Scientist: The target is a DUF3892 domain-containing protein: MSERKQISCINKNDRSSAYERIASVGGTHNGLRWKLSLSTAILAIENKTSSFYTSVGGHVRNVIVSTRNGVKYLKTEADHDTPDNLLSLPECP

The starting antibody Fv, numbered sequentially along each chain, is: VH: EVQLQQSGAELVRPGASVKLSCKASGYTFTDGPLHWVKQTPVHGLEWIGAINPENGSTVYNQKFKGKATLTADISSTTAYMELRSLTSEDSAVYFCISIPPNQGPRYWGQGTTLTVSS VL: DIVMTQSPSSLAVSAGEKVTLSCKSSQSLLQPGSDDNDLAWYQQKPGLSPTLLIYWASNRESGVPDRFTGSGSGTDFTLTITSVQAEDLAVYYCKQYYKLYTFGGGTKLEIK

In silico complex, binder last:
Amino acid sequence: MSERKQISCINKNDRSSAYERIASVGGTHNGLRWKLSLSTAILAIENKTSSFYTSVGGHVRNVIVSTRNGVKYLKTEADHDTPDNLLSLPECP
Amino acid sequence: EVQLQQSGAELVRPGASVKLSCKASGYTFTDGPLHWVKQTPVHGLEWIGAINPENGSTVYNQKFKGKATLTADISSTTAYMELRSLTSEDSAVYFCISIPPNQGPRYWGQGTTLTVSS
Amino acid sequence: DIVMTQSPSSLAVSAGEKVTLSCKSSQSLLQPGSDDNDLAWYQQKPGLSPTLLIYWASNRESGVPDRFTGSGSGTDFTLTITSVQAEDLAVYYCKQYYKLYTFGGGTKLEIK
């Protein structure tokens, strides 16, 4: 069973590249707090075991896997290239 | 392979408490939530609640608040459900379910039969 | 709470026949911004734990035979079994996972 979860927070690392700065994504789904490393979230999307979205200002956007210079990262469908919508989310507790 | 091994059948008296266990193996226990479901002939399958083993966060079906308490022990990769103030209405088969976020099919334990009888 | 209603409660058919099981929800299970409905179908054979057949209303779980097909959207869903086999003797449950988790009452399928 694949669940669709809202990403409402991230944890950033100290890397300078925006494409590598997201370390973890998280949120609350059906009352249960969750947090996943970036690599686990990417695998979940690719294996279709979970899907993710953001909801900001009433706008729902799917989260997708993208590749830059051979490195996989997450972004929203609304992002042009850099994951600016995800990077604007608050830090996970 | 992913396995959920549940504790054996229980026969208990009304008013007692019981603690059922669900031992997980074959995946990283903290990667996904563990759910509990009750099955009776009258009501079919009913979701009880879930726990995130990583942080101890829980959520309960309103019907089971005050009845069920979910815990998890990371070191033994075991989830527990305590049922308190038992009545005959608590007689059921109870299943634990693992939902790993990055793995294949959902996994159900084999079920634990609880009989509450005088 | 989302109420899930299954019909019929039971039926008996001959091997090789086609059956259609109904599942209705009290509100739409279609996720905002998605084409996916948060509905699953489970099969429970006698004496065994339930197993997942279908997720997102129509996506067959790995290893599930092609004769099992899920369809529907919003509030009305069906599980179709073409050419029913003797091993399909089971109770079939739908489950919503749109908001919390609710199972339907189940449909018992018997093979004559």
């Amino acid at each position: 069973m694949s669940e669709r979860k809202q990403i409402s927070c991230i944890n950033k690392n100290d890397r300078s590249s925006a494409y590598e700065r997201i370390a973890s994504v998280g949120g609350t789904h059906n009352g249960l707090r969750w947090k996943l490393s970036l690599s686990t979230a990417i695998l979940a999307i690719e294996n279709k075991t979970s899907s993710f979205y953001t909801s900001v200002g009433g706008h729902v956007r799917n989260v997708i896997v993208s590749t830059r210079n051979g490195v996989k990262y997450l972004k929203t469908e609304a992002d042009h290239d850099t994951p600016d919508n995800l990077l604007s989310l608050p830090e996970c507790p | 392979e992913v396995q959920l091994q549940q504790s054996g059948a229980e026969l208990v008296r009304p008013g007692a408490s019981v603690k059922l266990s669900c031992k997980a193996s074959g995946y990283t226990f903290t990667d996904g939530p563990l759910h509990w479901v009750k099955q009776t002939p009258v009501h079919g399958l009913e979701w009880i609640g879930a726990i995130n083993p990583e942080n101890g966060s829980t959520v309960y079906n309103q019907k089971f608040k005050g009845k069920a308490t979910l815990t998890a022990d990371i070191s033994s990769t075991t989830a527990y459900m305590e049922l308190r103030s038992l009545t005959s209405e608590d007689s059921a088969v109870y299943f634990c379910i693992s939902i790993p976020p990055n793995q294949g099919p959902r996994y159900w334990g084999q079920g634990t039969t609880l009989t509450v009888s005088s | 709470d989302i109420v899930m209603t299954q019909s019929p409660s039971s039926l008996a058919v001959s091997a090789g026949e086609k059956v259609t099981l109904s599942c209705k929800s009290s509100q739409s299970l279609l996720q905002p911004g998605s084409d996916d409905n948060d509905l699953a179908w489970y099969q429970q054979k006698p004496g065994l734990s339930p197993t997942l057949l279908i997720y997102w209303a129509s996506n067959r779980e790995s290893g599930v035979p092609d004769r099992f097909t899920g369809s529907g959207s919003g509030t009305d869903f069906t599980l179709t079994i073409t050419s029913v086999q003797a091993e399909d003797l089971a109770v079939y449950y739908c489950k919503q996972y749109y908001k919390l988790y609710t199972f339907g009452g189940g449909t018992k399928l018997e093979i004559k």

Colleague: All the structures and binding effects here are computed predictions, not measurements.

Scientist: VL Y101, in CDR-L3, lies against target E3 and hydrogen-bonds to it and to target N30. Does VL Y101→S strengthen the binder's hold?

Colleague: No, predicted binding gets far weaker, and the variant has no reliable pose. Serine keeps a hydroxyl, but probably cannot reach those partners or replace the ring's packing. The starting design remains the running best.

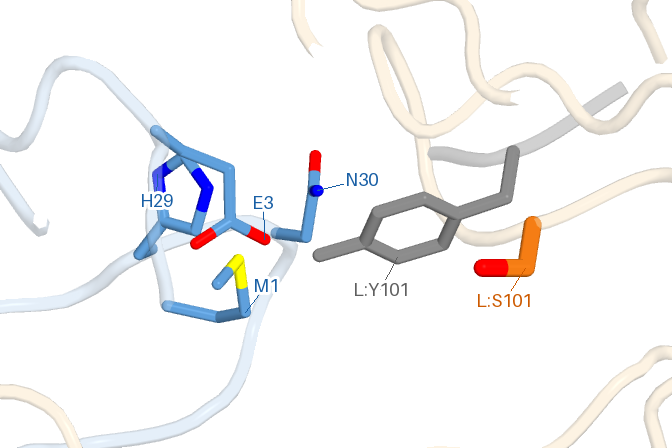
VL Y101→S beside target M1, E3, H29 and N30, with the old side chain gray, the new one orange and target residues blue. Each close-up shows one of several predicted models, with close polar atoms joined by dashes; the text goes by what most predictions agree on, which may be fewer bonds.

Scientist: VH P33 in CDR-H1 touches target L32, while VH R106 in CDR-H3 rests on target M1 and hydrogen-bonds to its backbone. What is expected of VH P33→D/R106→G?

Colleague: Binding is likely to be severely impaired. The binder cannot be placed with confidence. A charge beside leucine and a lost side chain at target M1 could both hurt, and this step doesn't separate them.

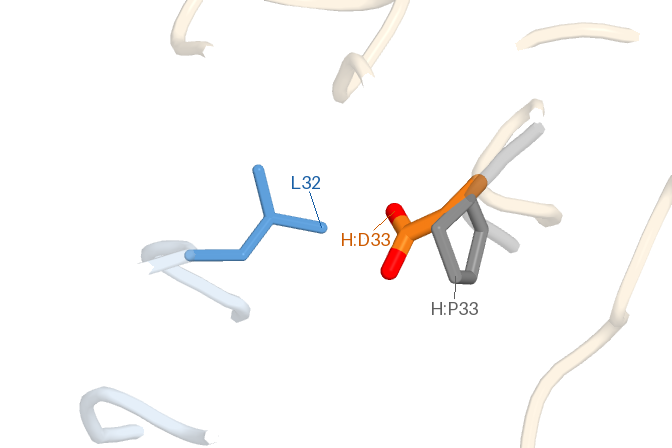
VH P33→D near target L32, with the variant laid onto the earlier pose.

Scientist: Framework residue VL Y55 packs against target M1 and S2. How would you categorise VL Y55→R?

Colleague: Strongly affinity-reducing in the prediction, with no dependable pose to inspect. The aromatic ring probably gives the target's N-terminus a surface that flexible, charged arginine cannot.

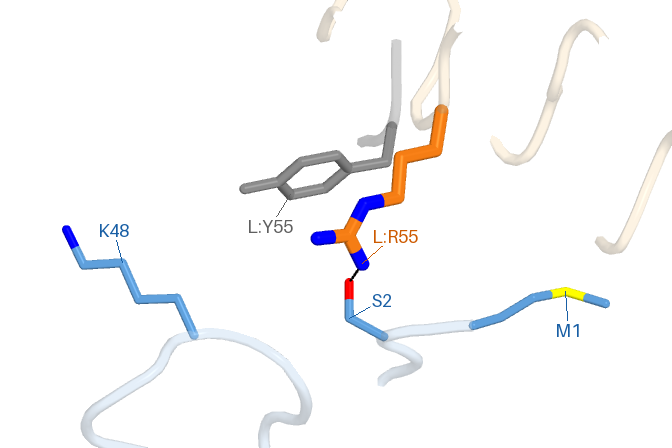
VL Y55→R with target M1, S2 and K48.

Scientist: VL Y97 in CDR-L3 contacts target M1 and E3. Would VL Y97→D outcompete the running best?

Colleague: No, it is predicted to lose. Aspartate still touches target M1 but leaves E3, plausibly through charge repulsion. VL Y101 also stops packing against target E3, and VH P33 and N52 against target L32.

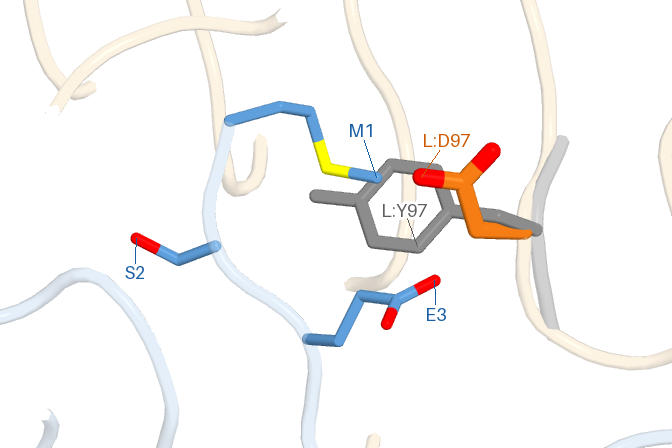
VL Y97→D with target M1, S2 and E3.

Scientist: VH Q103 in CDR-H3 only grazes target T49. VL L100 in CDR-L3 leans on target N30 and bonds to it through its own backbone. Does VH Q103→Y/VL L100→Q tighten binding?

Colleague: No, modelled binding weakens, and the pose is too uncertain to read contacts from. The added bulk in VH or the lost hydrophobic packing in VL might be responsible.

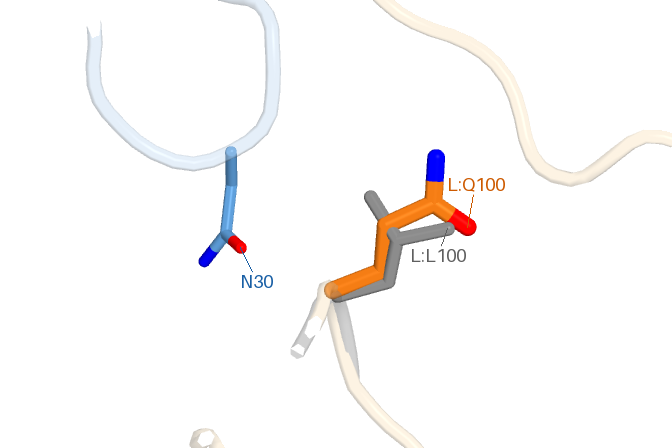
VL L100→Q beside target N30.

Scientist: VH P101 in CDR-H3 sits against target L36 and T40, its backbone bonded to target T49. VL Q31 in CDR-L1 touches target R4. What is the expectation for VH P101→E/VL Q31→E?

Colleague: Binding is likely improved, and this becomes the running best. VH E101 keeps the target L36 and T49 contacts, adding a salt bridge to target K5 and a hydrogen bond to S50. VL E31 forms a salt bridge with target R4. Elsewhere, VH N55 gains a bond to target R33's backbone, while VH N102 loses its packing with target T40. Pairing acids with this basic stretch probably helps, though neither mutation can be credited alone.

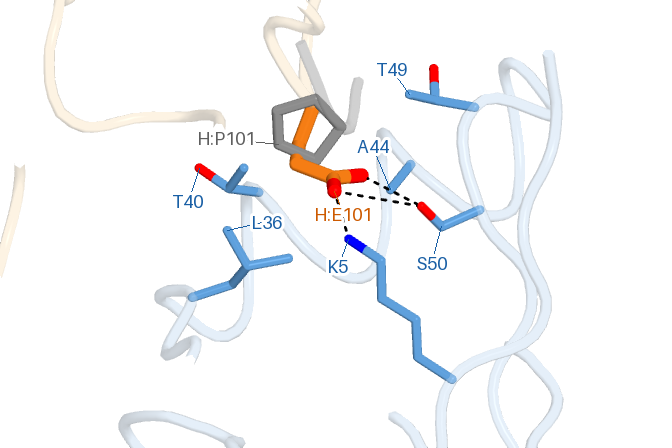
VH P101→E among target K5, L36, T40, A44, T49 and S50.

Scientist: In that design, VH Q103 still just brushes target T49. Which category fits VH Q103→M?

Colleague: Affinity-neutral, as computed, so it isn't kept. Methionine makes the same marginal contact, and VL Y101 loses its hydrogen bond to target N30.

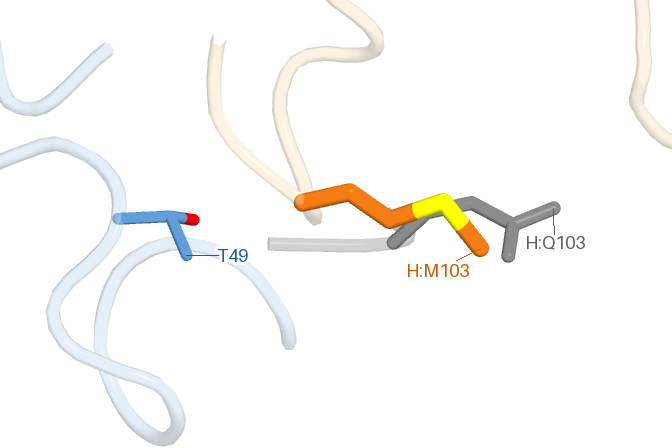
VH Q103→M near target T49.

Scientist: VH P105 in CDR-H3 has no lasting contact with the target. Would VH P105→R beat the running best?

Colleague: Yes, it is predicted to, and it carries forward. Arginine finds no steady partner on the target either, and VH P33 loses its packing with target L32, so contacts don't explain the gain. Replacing proline may let the loop settle differently.

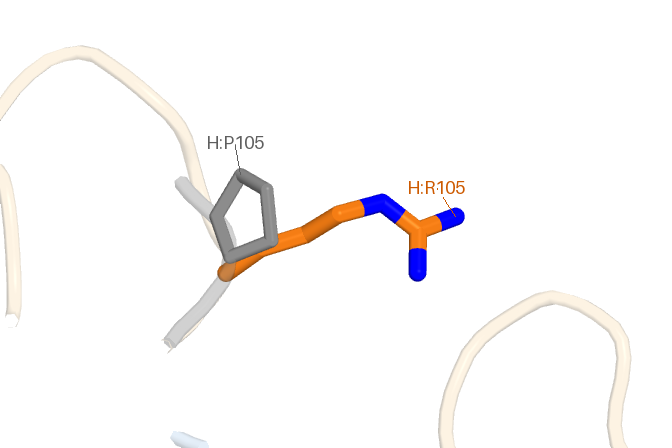
VH P105→R, with no target residue close enough to draw.

Scientist: VH N52 in CDR-H2 packs against target L32 and hydrogen-bonds to target R33's backbone. Does VH N52→D strengthen the hold?

Colleague: No, predicted binding is much weaker. The pose shifts, aspartate hardly reaches either residue, and VH N55 and S57 lose their grip on target R33. New packing elsewhere, including VL W56 on target K48, doesn't compensate. Aspartate's side chain cannot donate a hydrogen bond, and its charge may be poorly tolerated beside this strand.

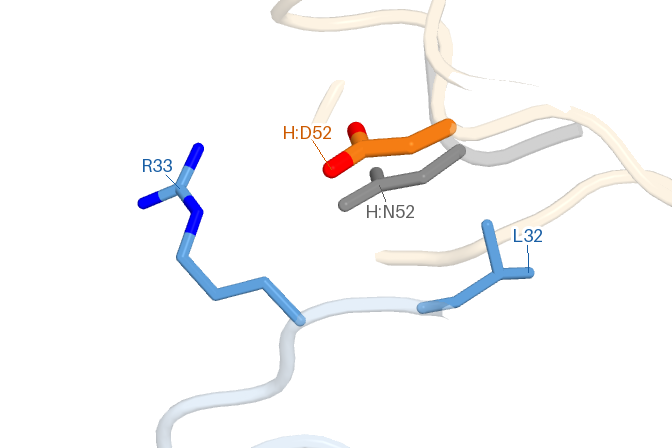
VH N52→D with target L32 and R33, the old binder laid onto the new pose.

Scientist: With VH R105 in place, VH Q103 lightly touches target N47 and T49. What is expected of VH Q103→M now?

Colleague: Likely improved binding, and it joins the running best. Methionine touches both just as lightly, so the contacts offer no explanation. Since this mutation is neutral alongside VH P105, its effect may depend on the surrounding loop.

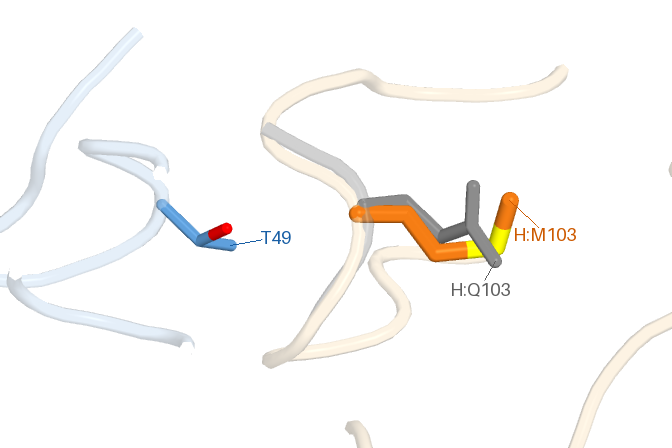
VH Q103→M beside target T49.

Scientist: VH D31 in CDR-H1 packs against and hydrogen-bonds to target T40, and VL P32 in CDR-L1 skims target R4. How does VH D31→E/VL P32→E classify?

Colleague: As affinity-neutral in the prediction, so the running best stands. VH E31 reproduces aspartate's contacts, and VL E32 still only skims target R4. An acid merely near arginine doesn't guarantee a salt bridge.

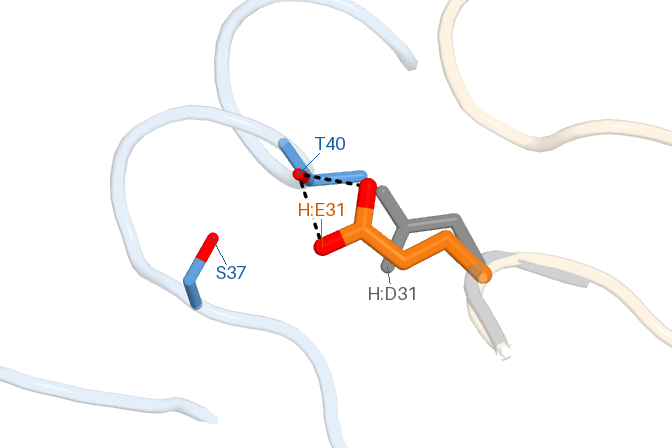
VH D31→E with target S37 and T40.

Scientist: VH S57 in CDR-H2 lies against target R33 and bonds to its backbone, while VH R106 rests on target M1. Would VH S57→E/R106→D outcompete the running best?

Colleague: No, it is expected to lose. VH E57 adds a salt bridge to target R33, but VH D106 scarcely reaches target M1. Despite some new contacts elsewhere, VH N52 loses its packing with target L32, VH N55 its bond to target R33, and VH E101 its bond to target T49. Those losses plausibly outweigh the salt bridge.

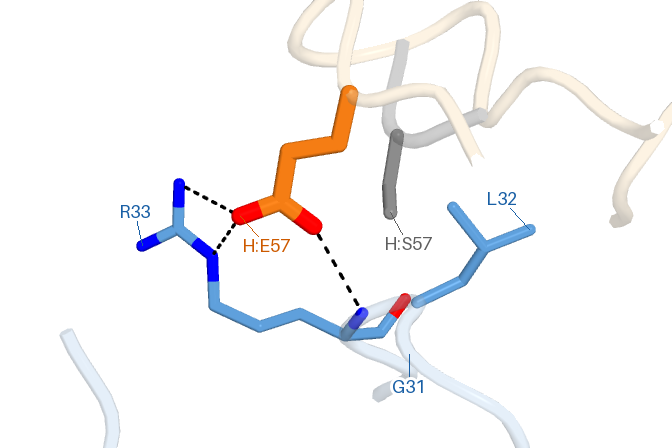
VH S57→E with target G31, L32 and R33.

Scientist: VH N52 holds target L32 and R33, and VH R106 contacts target M1. Does VH N52→T/R106→P improve the grip?

Colleague: No, computed binding gets weaker. Threonine preserves both the packing and the backbone hydrogen bond, whereas proline nearly loses target M1. That points toward VH R106→P, though the pair doesn't isolate it.

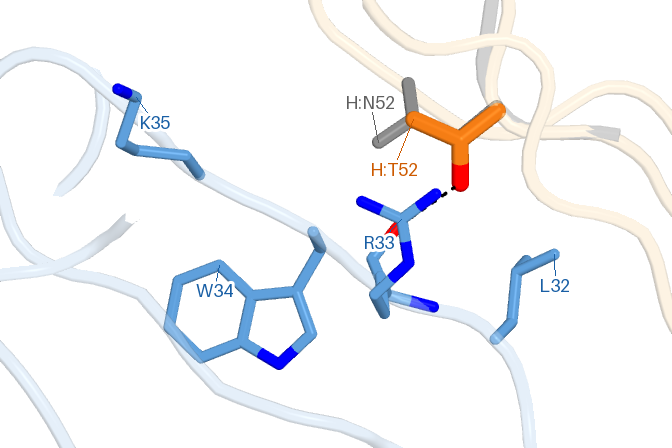
VH N52→T with target L32, R33, W34 and K35.

Scientist: VL Y97 now packs only against target M1. How should VL Y97→V compare with the running best?

Colleague: Binding is likely impaired. Valine gives up target M1 and only grazes target E3 and N30. With aspartate also losing here, the position seems to need tyrosine's reach and broad ring; hydrophobicity alone looks insufficient.

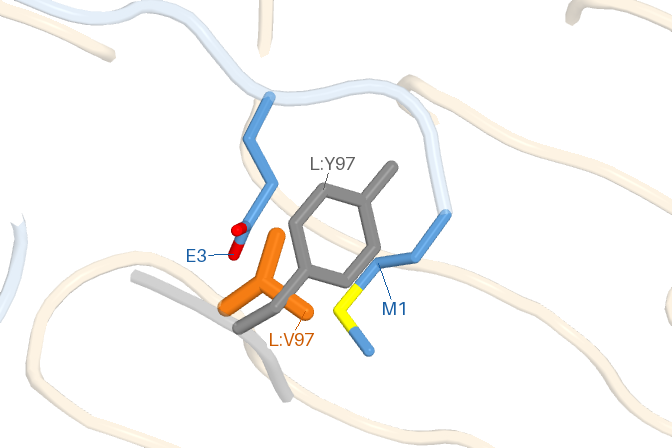
VL Y97→V with target M1 and E3.

Scientist: In CDR-H3, VH P100 brushes target T49, while VH N102 packs against target L43 and bonds through its backbone to target N47. Where does VH P100→D/N102→G fall?

Colleague: It is predicted to be strongly affinity-reducing. Aspartate stays peripheral, and glycine keeps the backbone bond but loses target L43. Contacts around the target's N-terminus rearrange, with some gained but VL Y55 slipping off target M1. Removing proline while adding glycine may also make the loop too flexible.

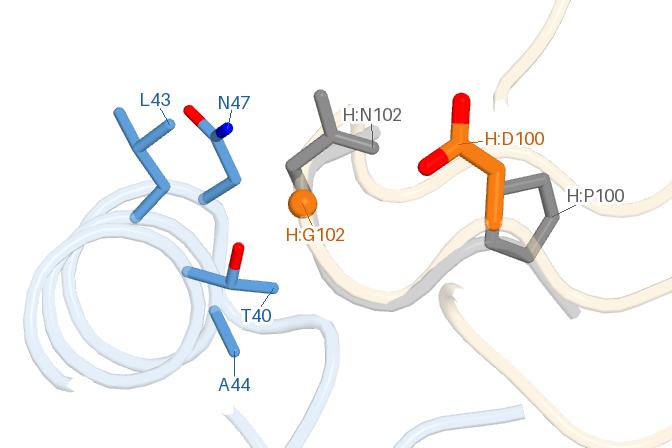
VH P100→D/N102→G with target T40, L43, A44 and N47.

Scientist: VH S57 contacts target R33, and VH E101 engages target K5, L36, T49 and S50. Would VH S57→E/E101→G win against the running best?

Colleague: No, the prediction has it losing. VH E57 again forms a salt bridge with target R33, but glycine retains only a faint touch on target L36. VH N102 bonds to target K5 and leaves L43, while VH N52 loses its packing and VH N55 its bond. Removing the VH E101 side chain probably costs something, but those CDR-H2 losses accompany both VH S57→E variants, so that mutation may share the blame.

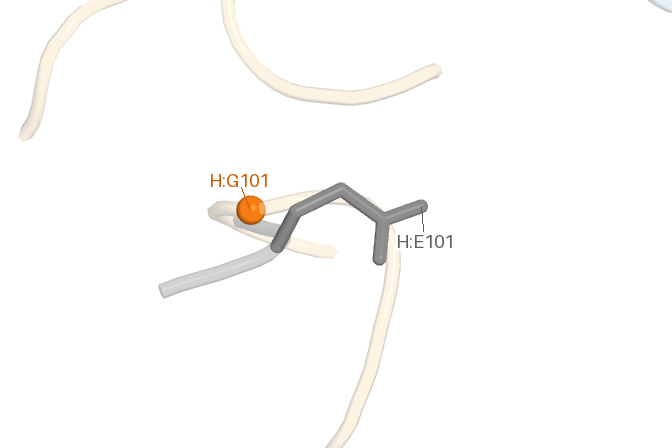
VH E101→G, the old binder laid onto the new pose, with no target residue close enough to draw.

Scientist: Which design is best overall?

Colleague: The one carrying VH P101→E/Q103→M/P105→R and VL Q31→E. It is predicted to bind far better than the start, with a confidently modelled interface. Its sequence is: VH: EVQLQQSGAELVRPGASVKLSCKASGYTFTDGPLHWVKQTPVHGLEWIGAINPENGSTVYNQKFKGKATLTADISSTTAYMELRSLTSEDSAVYFCISIPENMGRRYWGQGTTLTVSS VL: DIVMTQSPSSLAVSAGEKVTLSCKSSQSLLEPGSDDNDLAWYQQKPGLSPTLLIYWASNRESGVPDRFTGSGSGTDFTLTITSVQAEDLAVYYCKQYYKLYTFGGGTKLEIK

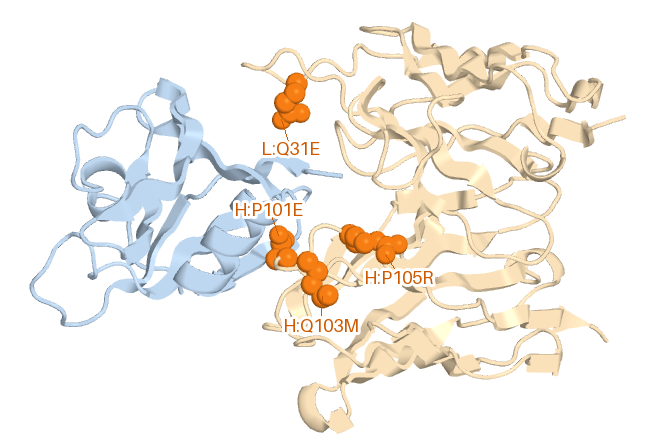
The final complex, with the target pale blue, the binder pale orange and side chains that differ from the start as orange spheres.

Scientist: So what does this target want from a binder?

Colleague: The predictions favor large side chains around its N-terminus: tyrosines at VL 55 and 97, and probably arginine at VH 106, against target M1, plus VL Y101 reaching target E3 and N30. Along target L32 and R33, they favor neutral hydrogen-bonding residues, as at VH N52, N55 and S57.

They also favor the glutamate pair at VH 101 and VL 31, facing target K5 and R4, although only the K5 salt bridge persists in the final design. In CDR-H3, they support keeping VH P100 and N102, and adding VH R105 followed by M103, whose benefits contacts don't explain.

They argue against replacing those tyrosines with small or charged residues, putting aspartate at VH 52, or trading contacting CDR-H3 side chains for glycine, though the glycines appear only in paired mutations. A new salt bridge seems worthwhile only when the surrounding contacts largely survive.